Mutating a nanobody against a glutaredoxin domain-containing protein

The target is a glutaredoxin domain-containing protein from Chytridiomycota incertae sedis, possibly just one domain of it: MASAEVQKIVKDLINSNKVVVFSKSYCPYCKATKQLLTSLKIQFALLELDQVSNGSSIQDYIEELTGQRTVPNTFINGKSIGGNDKLQALNSSGQLTKLLQD

The starting binder is a nanobody: QVQLQESGGGLVQAGGSLRLSCAASERSFSINSMGWFRQGPGKEREFAAAITWRYGLLYYADSVKGRFTISRDNDKNTVYLQMNSLKPDDTAVYYCAAGEDKYNLVLTEESYYDYWGQGTQVTVSS

This is the structural model for those sequences.
Amino acid sequence: MASAEVQKIVKDLINSNKVVVFSKSYCPYCKATKQLLTSLKIQFALLELDQVSNGSSIQDYIEELTGQRTVPNTFINGKSIGGNDKLQALNSSGQLTKLLQD
Amino acid sequence: QVQLQESGGGLVQAGGSLRLSCAASERSFSINSMGWFRQGPGKEREFAAAITWRYGLLYYADSVKGRFTISRDNDKNTVYLQMNSLKPDDTAVYYCAAGEDKYNLVLTEESYYDYWGQGTQVTVSS
């Protein structure tokens, strides 16, 4: 079970920001996710888990919440959309724009 | 406008400790993060440590992990860098920095930061 501190950090991030990307700076799929969002001029909060000291604990908690340990993990309106392939598919179908209009 | 005041630098023997402080002269509600960079003789300025103001997320360069601890005091608008087990390679001017961006939390990069202090010299002798 994640510490109260880790739970508060993650919940504050995903509830205070419409779009949040949990990422690792060296990950090609994370780079693709960031590039897509940037190209669409979508504002997002970005956390590079490899650069923050409690990053593994945060990643553990995100896995507990979502069932997904891998990065990238993109949250929209407080809910995980999943990895890069899911985000790219949402964009291609037009559903990404619709989710952001809420 | 935010002004940053570093203190606590000086000369210390290898293996010793120093504590740096950085106070914001006025806490801006737009400041989201504070951090420390350092520039050694003949080197490029490099990231050392940073902390987000709201979330308390901590960032450390690999070269300082386990030896340096960053912390904050919200009541005093101050960030601290506790530097233990100092080595001659830690000799540098240490710069405090503050950033307003609450979204792109890439605190290891200089481009993130909007305000910079004047720097304080740390010299570690053998």
């Amino acid at each position: 079970m994640a510490s109260a501190e880790v739970q508060k950090i993650v919940k504050d991030l995903i509830n205070s920001n419409k779009v949040v990307v949990f990422s690792k700076s060296y990950c090609p799929y994370c780079k693709a996710t960031k590039q897509l969002l940037t190209s669409l001029k979508i504002q997002f909060a970005l956390l590079e888990l490899d650069q923050v000291s409690n990053g593994s604990s945060i990643q553990d908690y995100i896995e507990e919440l979502t069932g997904q340990r891998t990065v990238p993990n993109t949250f929209i309106n407080g809910k995980s959309i999943g990895g890069n392939d899911k985000l790219q598919a949402l964009n291609s179908s037009g559903q990404l724009t619709k989710l952001l209009q809420d | 406008q935010v002004q940053l005041q570093e203190s606590g630098g000086g000369l210390v023997q290898a293996g010793g400790s120093l504590r740096l402080s950085c106070a914001a002269s006025e806490r801006s509600f737009s400041i989201n993060s504070m951090g420390w960079f350092r520039q050694g003789p003949g080197k490029e300025r490099e990231f050392a440590a940073a902390i987000t103001w709201r979330y308390g997320l901590l960032y450390y360069a690999d070269s300082v992990k386990g030896r340096f601890t960053i912390s904050r005091d919200n009541d005093k608008n101050t960030v601290y860098l506790q530097m233990n087990s100092l080595k001659p390679d830690d000799t540098a001017v240490y710069y405090c920095a503050a950033g307003e961006d609450k979204y792109n939390l890439v605190l290891t990069e200089e481009s993130y930061y909007d305000y910079w202090g004047q720097g304080t010299q740390v010299t570690v002798s053998s």

The site spans a target strand (Ala45 to Glu48), helical residues including Ile9, Asp12, Leu13, Ser16 and Gln51, and loop residues including Asn17, Gln43, Val52 and Ser53. The nanobody meets it with CDR2 and CDR3, two of its three recognition loops. Its residues are numbered sequentially, not by an antibody scheme.

Every structure and change in binding described here is computed, and none is measured. Each round mutates the parent, the best design so far, and is compared with it.

What does p.Tyr103Val do in CDR3, where the tyrosine rests against target Gln43, hydrogen-bonds to it and pairs backbones with target Leu46? It is predicted to weaken binding. The variant cannot be placed reliably on the target, so its contacts are unknown, but valine probably lacks the reach and polarity to engage Gln43.

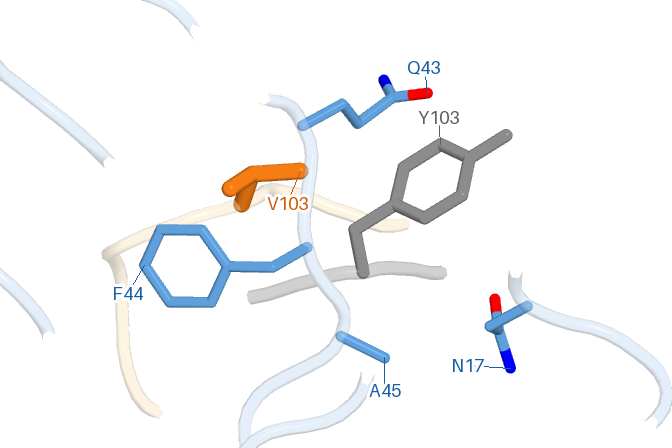
The p.Tyr103Val variant is laid onto the parent's pose, with the old side chain gray, the new one orange, and target Asn17, Gln43, Phe44 and Ala45 blue. In every panel, a dashed line is a polar contact in that particular model; the description keeps to bonds found in a majority of the models.

How does p.Asn32His fare, at a CDR1 position with no steady target contact? It underperforms in silico. No dependable pose emerges, and the contacts offer no explanation.

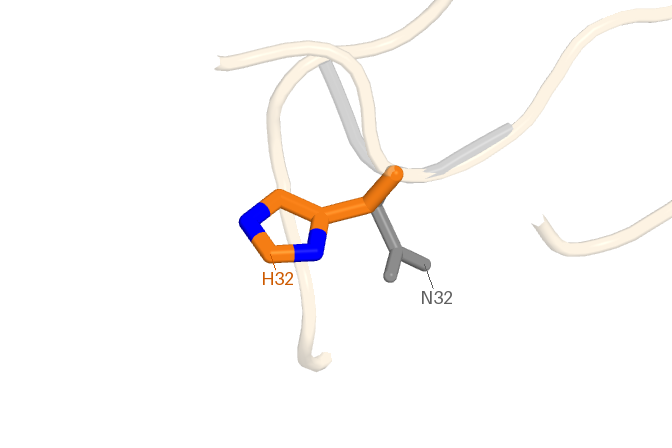
The p.Asn32His variant is laid onto the parent's pose, with no target residue close enough to draw.

What follows from p.Leu105Ser, at a CDR3 residue whose backbone hydrogen-bonds to that of target Leu46? Predicted affinity falls, and the binder's placement becomes uncertain. Serine has the same backbone groups, so the leucine side chain may help hold the loop in position.

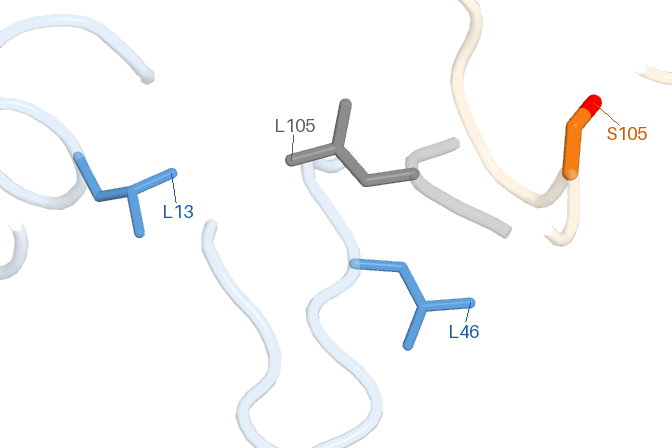
The p.Leu105Ser variant is overlaid on the parent's pose beside target Leu13 and Leu46.

What about p.Arg54Trp + p.Tyr59Met + p.Thr108Glu? In CDR2, Arg54 hydrogen-bonds to target Ser16 and Tyr59 lies against target Gln51 and Val52, while Thr108 in CDR3 also touches Gln51. The combination is predicted to be harmful. It yields no trustworthy pose, and the loss cannot be assigned to any one mutation.

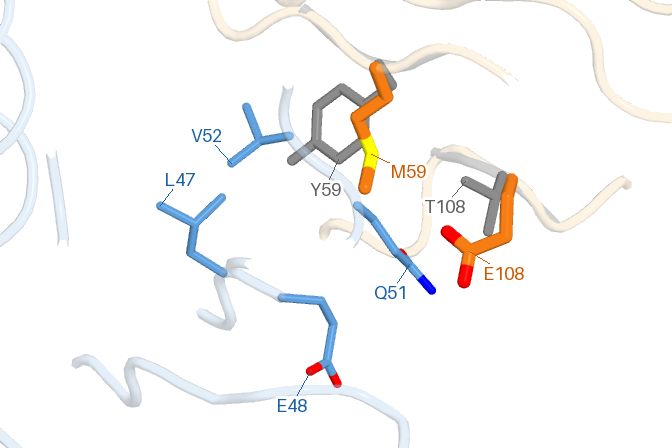
The mutations p.Tyr59Met + p.Thr108Glu are overlaid on the parent's pose near target Leu47, Glu48, Gln51 and Val52.

What happens when p.Tyr103Ser replaces the tyrosine that engages target Gln43 and the Leu46 backbone? Computed binding goes down, with no settled pose. Serine keeps a hydroxyl but holds it close to the backbone, so, as with valine, the missing ring and its reach may be the cause.

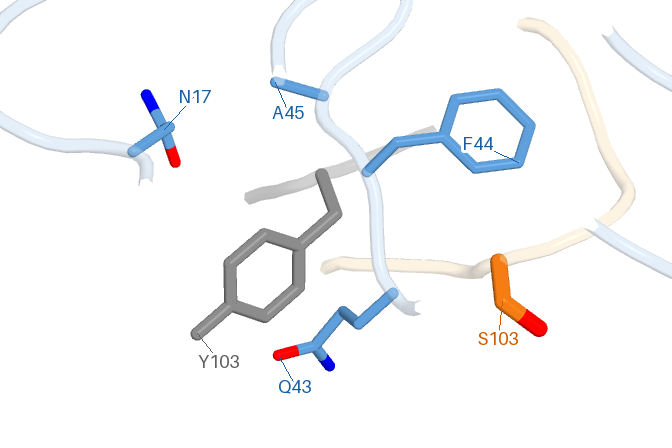
The p.Tyr103Ser variant is laid onto the parent's pose near target Asn17, Gln43, Phe44 and Ala45.

How does p.Thr108Ile affect the design, given that the threonine touches target Gln51? Predicted affinity rises sharply, and this variant becomes the parent. Ile108 still touches Gln51, although binder Tyr103 loses its hydrogen bond to target Gln43. A larger, nonpolar side chain plausibly fits better against the methylene groups of Gln51.

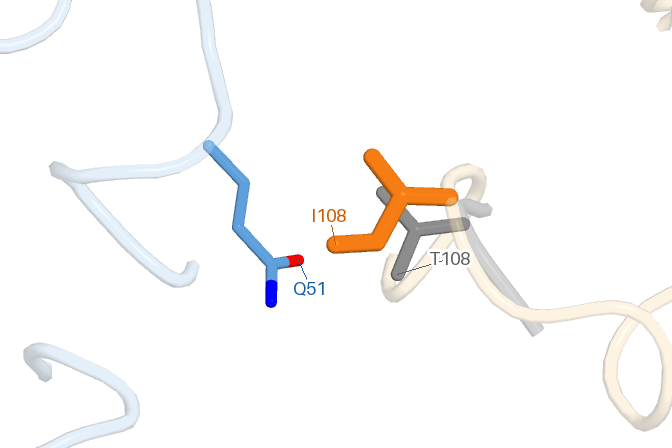
The mutation p.Thr108Ile is shown beside target Gln51.

What comes of p.Tyr55Leu + p.Tyr59Phe + p.Ile108Phe? Tyr55 in CDR2 rests on target Asp12 and Leu13 and hydrogen-bonds to Asn17; binder Tyr59 meets target Gln51 and Val52, and Ile108 meets Gln51. The set is predicted to weaken binding greatly, and its pose is unreliable. Lost hydroxyls or extra bulk at position 108 could be responsible, but this round cannot separate them.

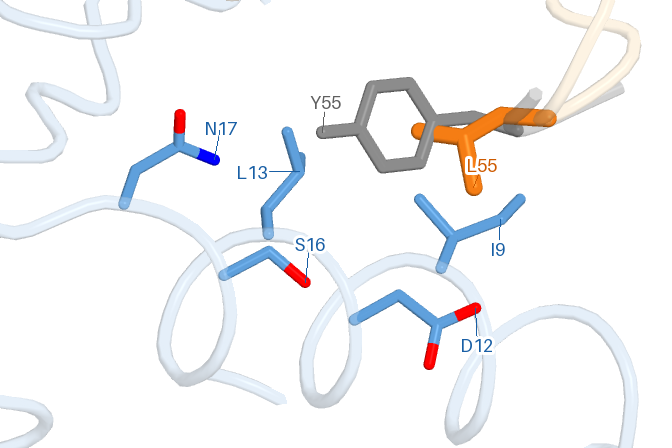
The mutation p.Tyr55Leu is shown with target Ile9, Asp12, Leu13, Ser16 and Asn17.

What is the effect of p.Phe29Asp, where the CDR1 phenylalanine has no lasting contact with the target? It is predicted to be helpful and joins Ile108 in the parent. Asp29 makes no steady contact either, but the hydrogen bond from binder Tyr103 to target Gln43 returns. The benefit is presumably indirect, perhaps through a shift in the loops.

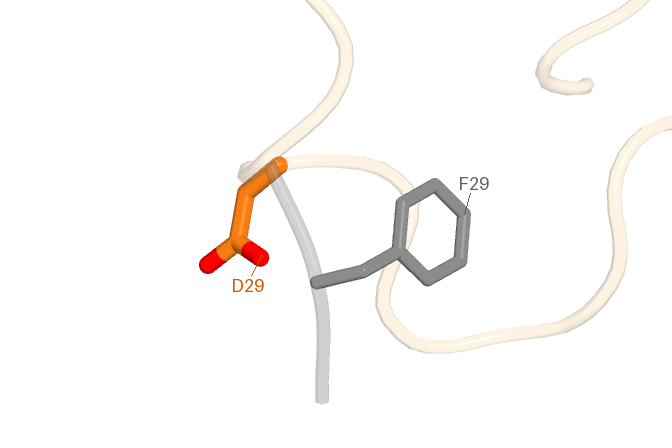
For p.Phe29Asp, the old binder is laid onto the new pose, with no target residue near enough to draw.

How does p.Leu57Glu turn out, when this CDR2 leucine nestles among target Ile9, Leu47 and Val52? Computed binding goes down steeply, and no convincing pose is found. Burying a carboxylate among these hydrocarbon side chains would probably strip it of water without supplying a polar partner.

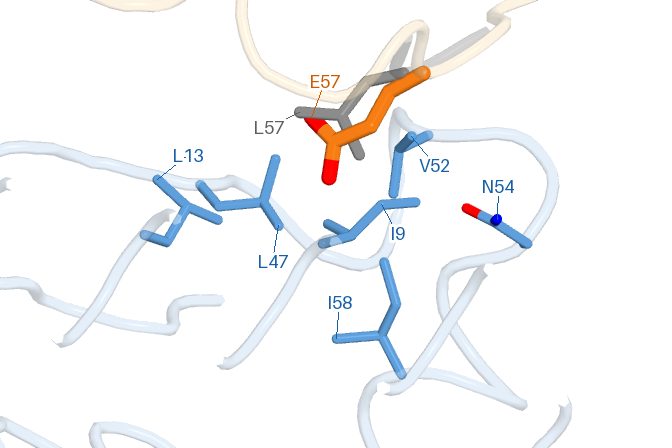
The p.Leu57Glu variant is overlaid on the parent's pose among target Ile9, Leu13, Leu47, Val52 and Ile58.

What does p.Tyr55Trp do to a residue that covers target Asp12 and Leu13 and hydrogen-bonds to Asn17? It is predicted to be very harmful. Trp55 still covers Asp12 and Leu13, but its hydrogen bond goes to Asp12 instead. The Asn17 bond may be the more valuable one, or the larger ring may fit less well.

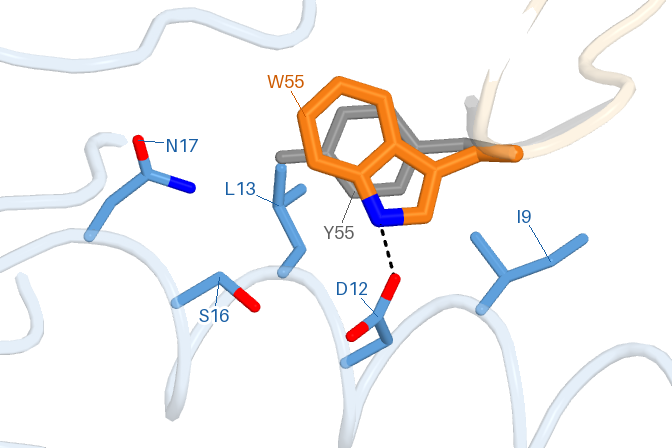
The mutation p.Tyr55Trp appears with target Ile9, Asp12, Leu13, Ser16 and Asn17.

And p.Tyr103Arg, now that the tyrosine lies along target Gln43, Phe44 and Ala45, with hydrogen bonds to Gln43 and the Leu46 backbone? It underperforms by a wide margin in silico. Arg103 keeps all those contacts, and binder Leu105 gains one with target Leu47, so the contacts do not explain the drop. A rigid, neutral ring may suit this surface better than a flexible, charged chain.

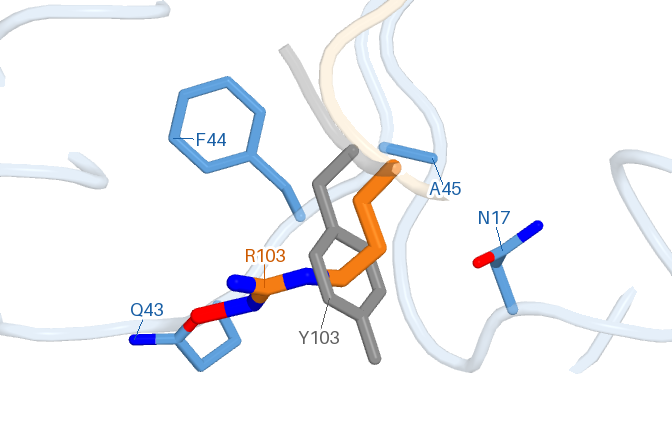
The mutation p.Tyr103Arg is shown beside target Asn17, Gln43, Phe44 and Ala45.

What happens with p.Leu57Met, at the leucine facing target Ile9, Leu47 and Val52? Predicted affinity falls sharply. Met57 reaches the same residues, but binder Tyr55 loses its hydrogen bond to target Asn17, and binder Leu105 its backbone bond to target Leu46. The longer side chain may nudge the surrounding interface out of alignment.

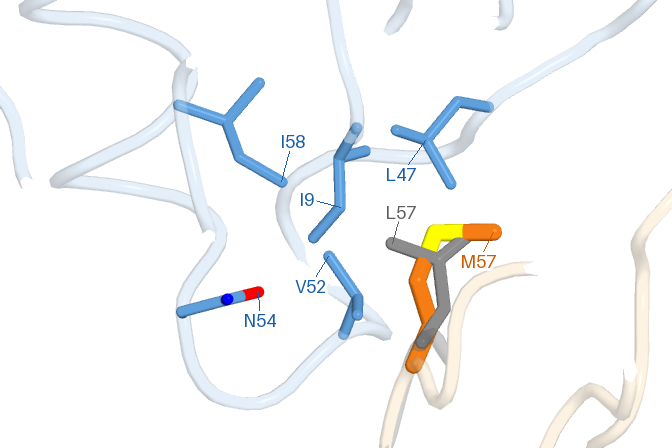
The mutation p.Leu57Met appears among target Ile9, Leu47, Val52, Asn54 and Ile58.

How does p.Tyr55Asn + p.Leu58Ile + p.Tyr103Pro compare? In the parent, Tyr55 engages target Asp12, Leu13 and Asn17, Leu58 in CDR2 bonds through its backbone to target Ser53, and Tyr103 runs along target Gln43 to Leu46. Computed binding goes far down, and the pose is unresolved. Proline lacks a backbone NH and could disrupt pairing with Leu46, though no single mutation is isolated here.

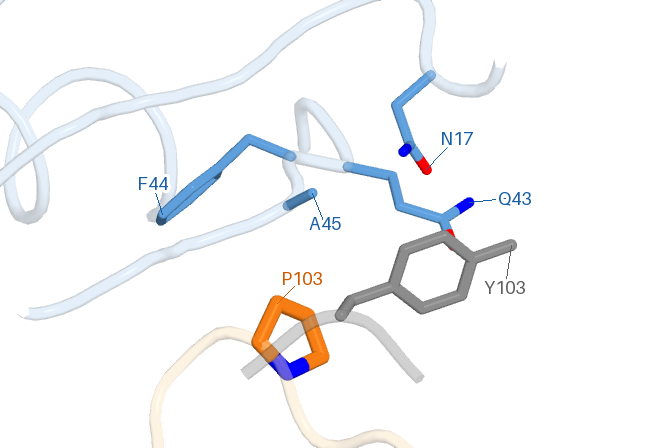
The mutation p.Tyr103Pro is overlaid on the parent's pose near target Asn17, Gln43, Phe44 and Ala45.

What results from p.Leu57Val, which shortens the side chain touching target Ile9, Leu47 and Val52? It is predicted to weaken binding severely, and the variant has no reliable placement. Together with glutamate and methionine, this suggests that the patch favors leucine's particular shape as well as its nonpolar character.

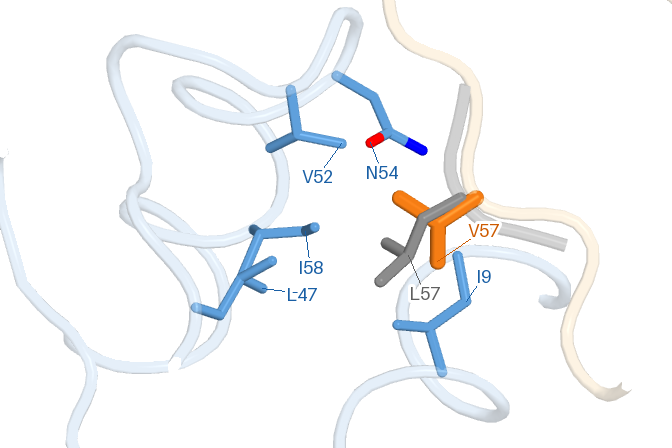
The p.Leu57Val variant is laid onto the parent's pose among target Ile9, Leu47, Val52, Asn54 and Ile58.

What does p.Leu105Ile bring to the residue that pairs backbones with target Leu46? Predicted affinity falls a long way, leaving no clear pose. Isoleucine is as large as leucine but branches nearer the backbone, so side-chain shape may govern how this part of CDR3 sits.

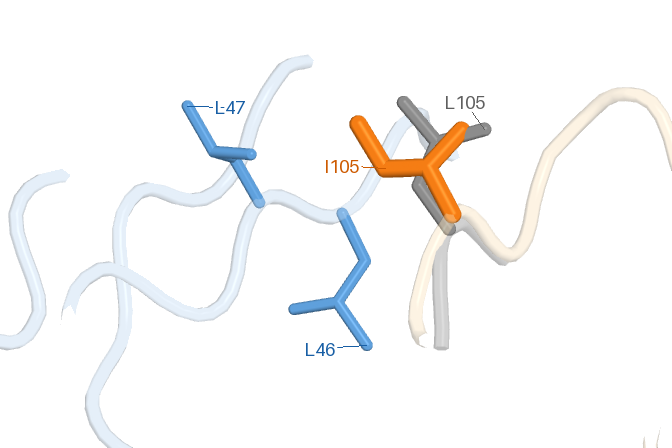
The mutation p.Leu105Ile is shown with target Leu46 and Leu47.

How does p.Tyr59Phe fare alone, at the ring resting against target Gln51 and Val52? It is predicted to be strongly harmful. Phe59 touches the same residues, which leaves the result unexplained. The hydroxyl seems to matter, even though it shows no steady hydrogen bond to the target.

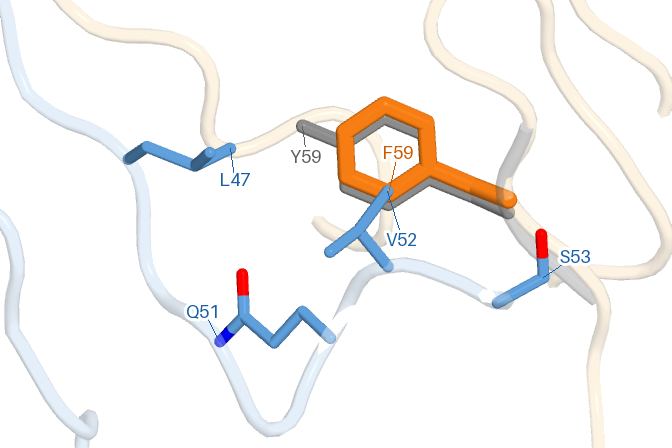
The mutation p.Tyr59Phe appears beside target Leu47, Gln51, Val52 and Ser53.

What about p.Asn32His + p.Trp53Leu + p.Lys102Pro, in CDR1, CDR2 and CDR3 respectively, where none of the old residues steadily touches the target? The variant far outperforms the parent in silico, and all three mutations are carried forward. The new residues make no steady contact either, but binder Arg54 gains a salt bridge to target Asp12. Proline may stiffen CDR3, and Leu53 may let its neighbor Arg54 reorient. None can be credited individually, and p.Asn32His alone is predicted to be harmful in the starting design.

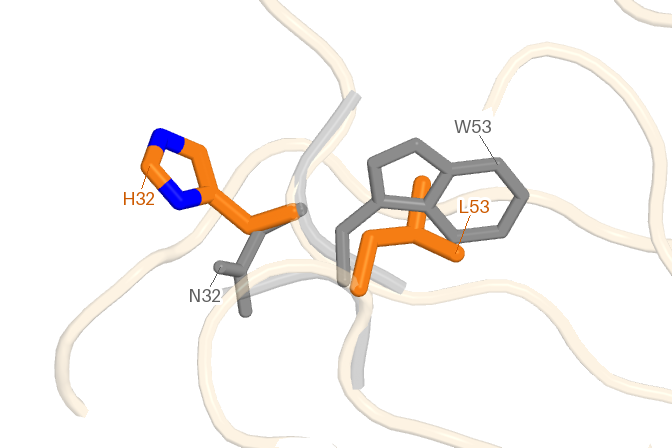
The mutations p.Asn32His + p.Trp53Leu are shown, with no target residue close enough to draw.

What happens when p.Ile108Thr restores the starting residue in place of the isoleucine touching target Gln51? Computed binding goes down markedly. Thr108 still meets Gln51, which supports the inference that the size and nonpolar character of this contact matter.

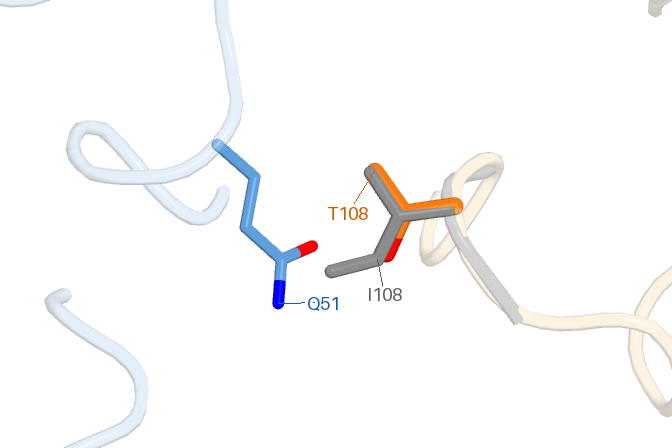
The mutation p.Ile108Thr is shown next to target Gln51.

How does p.Leu105Tyr perform, given that the leucine in this parent only grazes target Leu46 and Gln51? It underperforms heavily in silico. Tyr105 presses against target Leu13 and Leu46 and pairs backbones with Leu46, but binder Arg54 loses its salt bridge to target Asp12. The larger ring may gain local contact at the expense of the fit elsewhere.

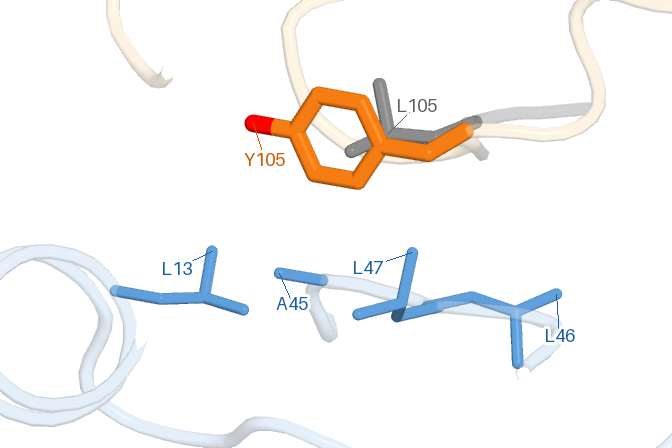
The mutation p.Leu105Tyr appears with target Leu13, Ala45, Leu46 and Leu47.

The best design carries p.Phe29Asp + p.Asn32His + p.Trp53Leu + p.Lys102Pro + p.Thr108Ile. Its interface is modelled with confidence, and it is predicted to bind far better than the starting nanobody.

Its sequence is: QVQLQESGGGLVQAGGSLRLSCAASERSDSIHSMGWFRQGPGKEREFAAAITLRYGLLYYADSVKGRFTISRDNDKNTVYLQMNSLKPDDTAVYYCAAGEDPYNLVLIEESYYDYWGQGTQVTVSS

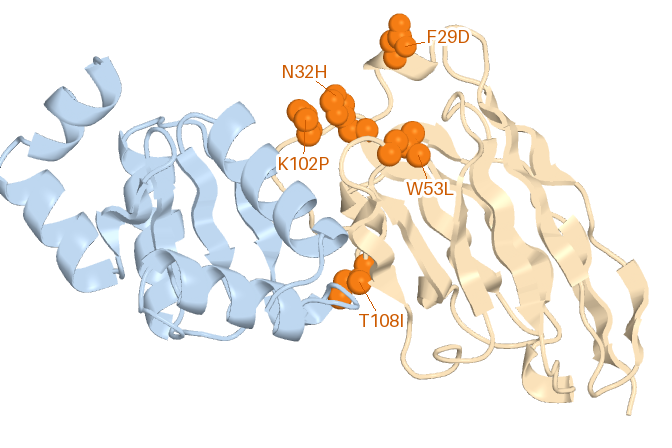
The whole final complex shows the target in pale blue and the binder in pale orange, with side chains that differ from the start as orange spheres.

What, then, does this target want from a binder? In CDR2, the predictions favor leucine at position 57 against target Ile9, Leu47 and Val52, tyrosine at 55 to cover target Asp12 and Leu13 and bond to Asn17, and tyrosine, hydroxyl included, at 59 against target Gln51 and Val52. Binder Arg54 engages target Asp12 and Ser16, while the binder's Leu58 backbone and framework Tyr60 meet target Ser53, though none of these three is tested alone.

In CDR3, the predictions favor tyrosine at 103, lying along target Gln43 to Ala45 and pairing backbones with Leu46, and nonpolar isoleucine at 108 beside target Gln51. They also prefer leucine at 105 to serine, isoleucine or tyrosine, despite its light contact. Loop positions that do not touch the target are worth exploring, since most of the retained mutations lie there.

The predictions argue against charge or altered shape at 57, a larger ring at 55, and small or charged side chains at 103. Even conservative swaps that keep the same target neighbors can cost a great deal of predicted affinity.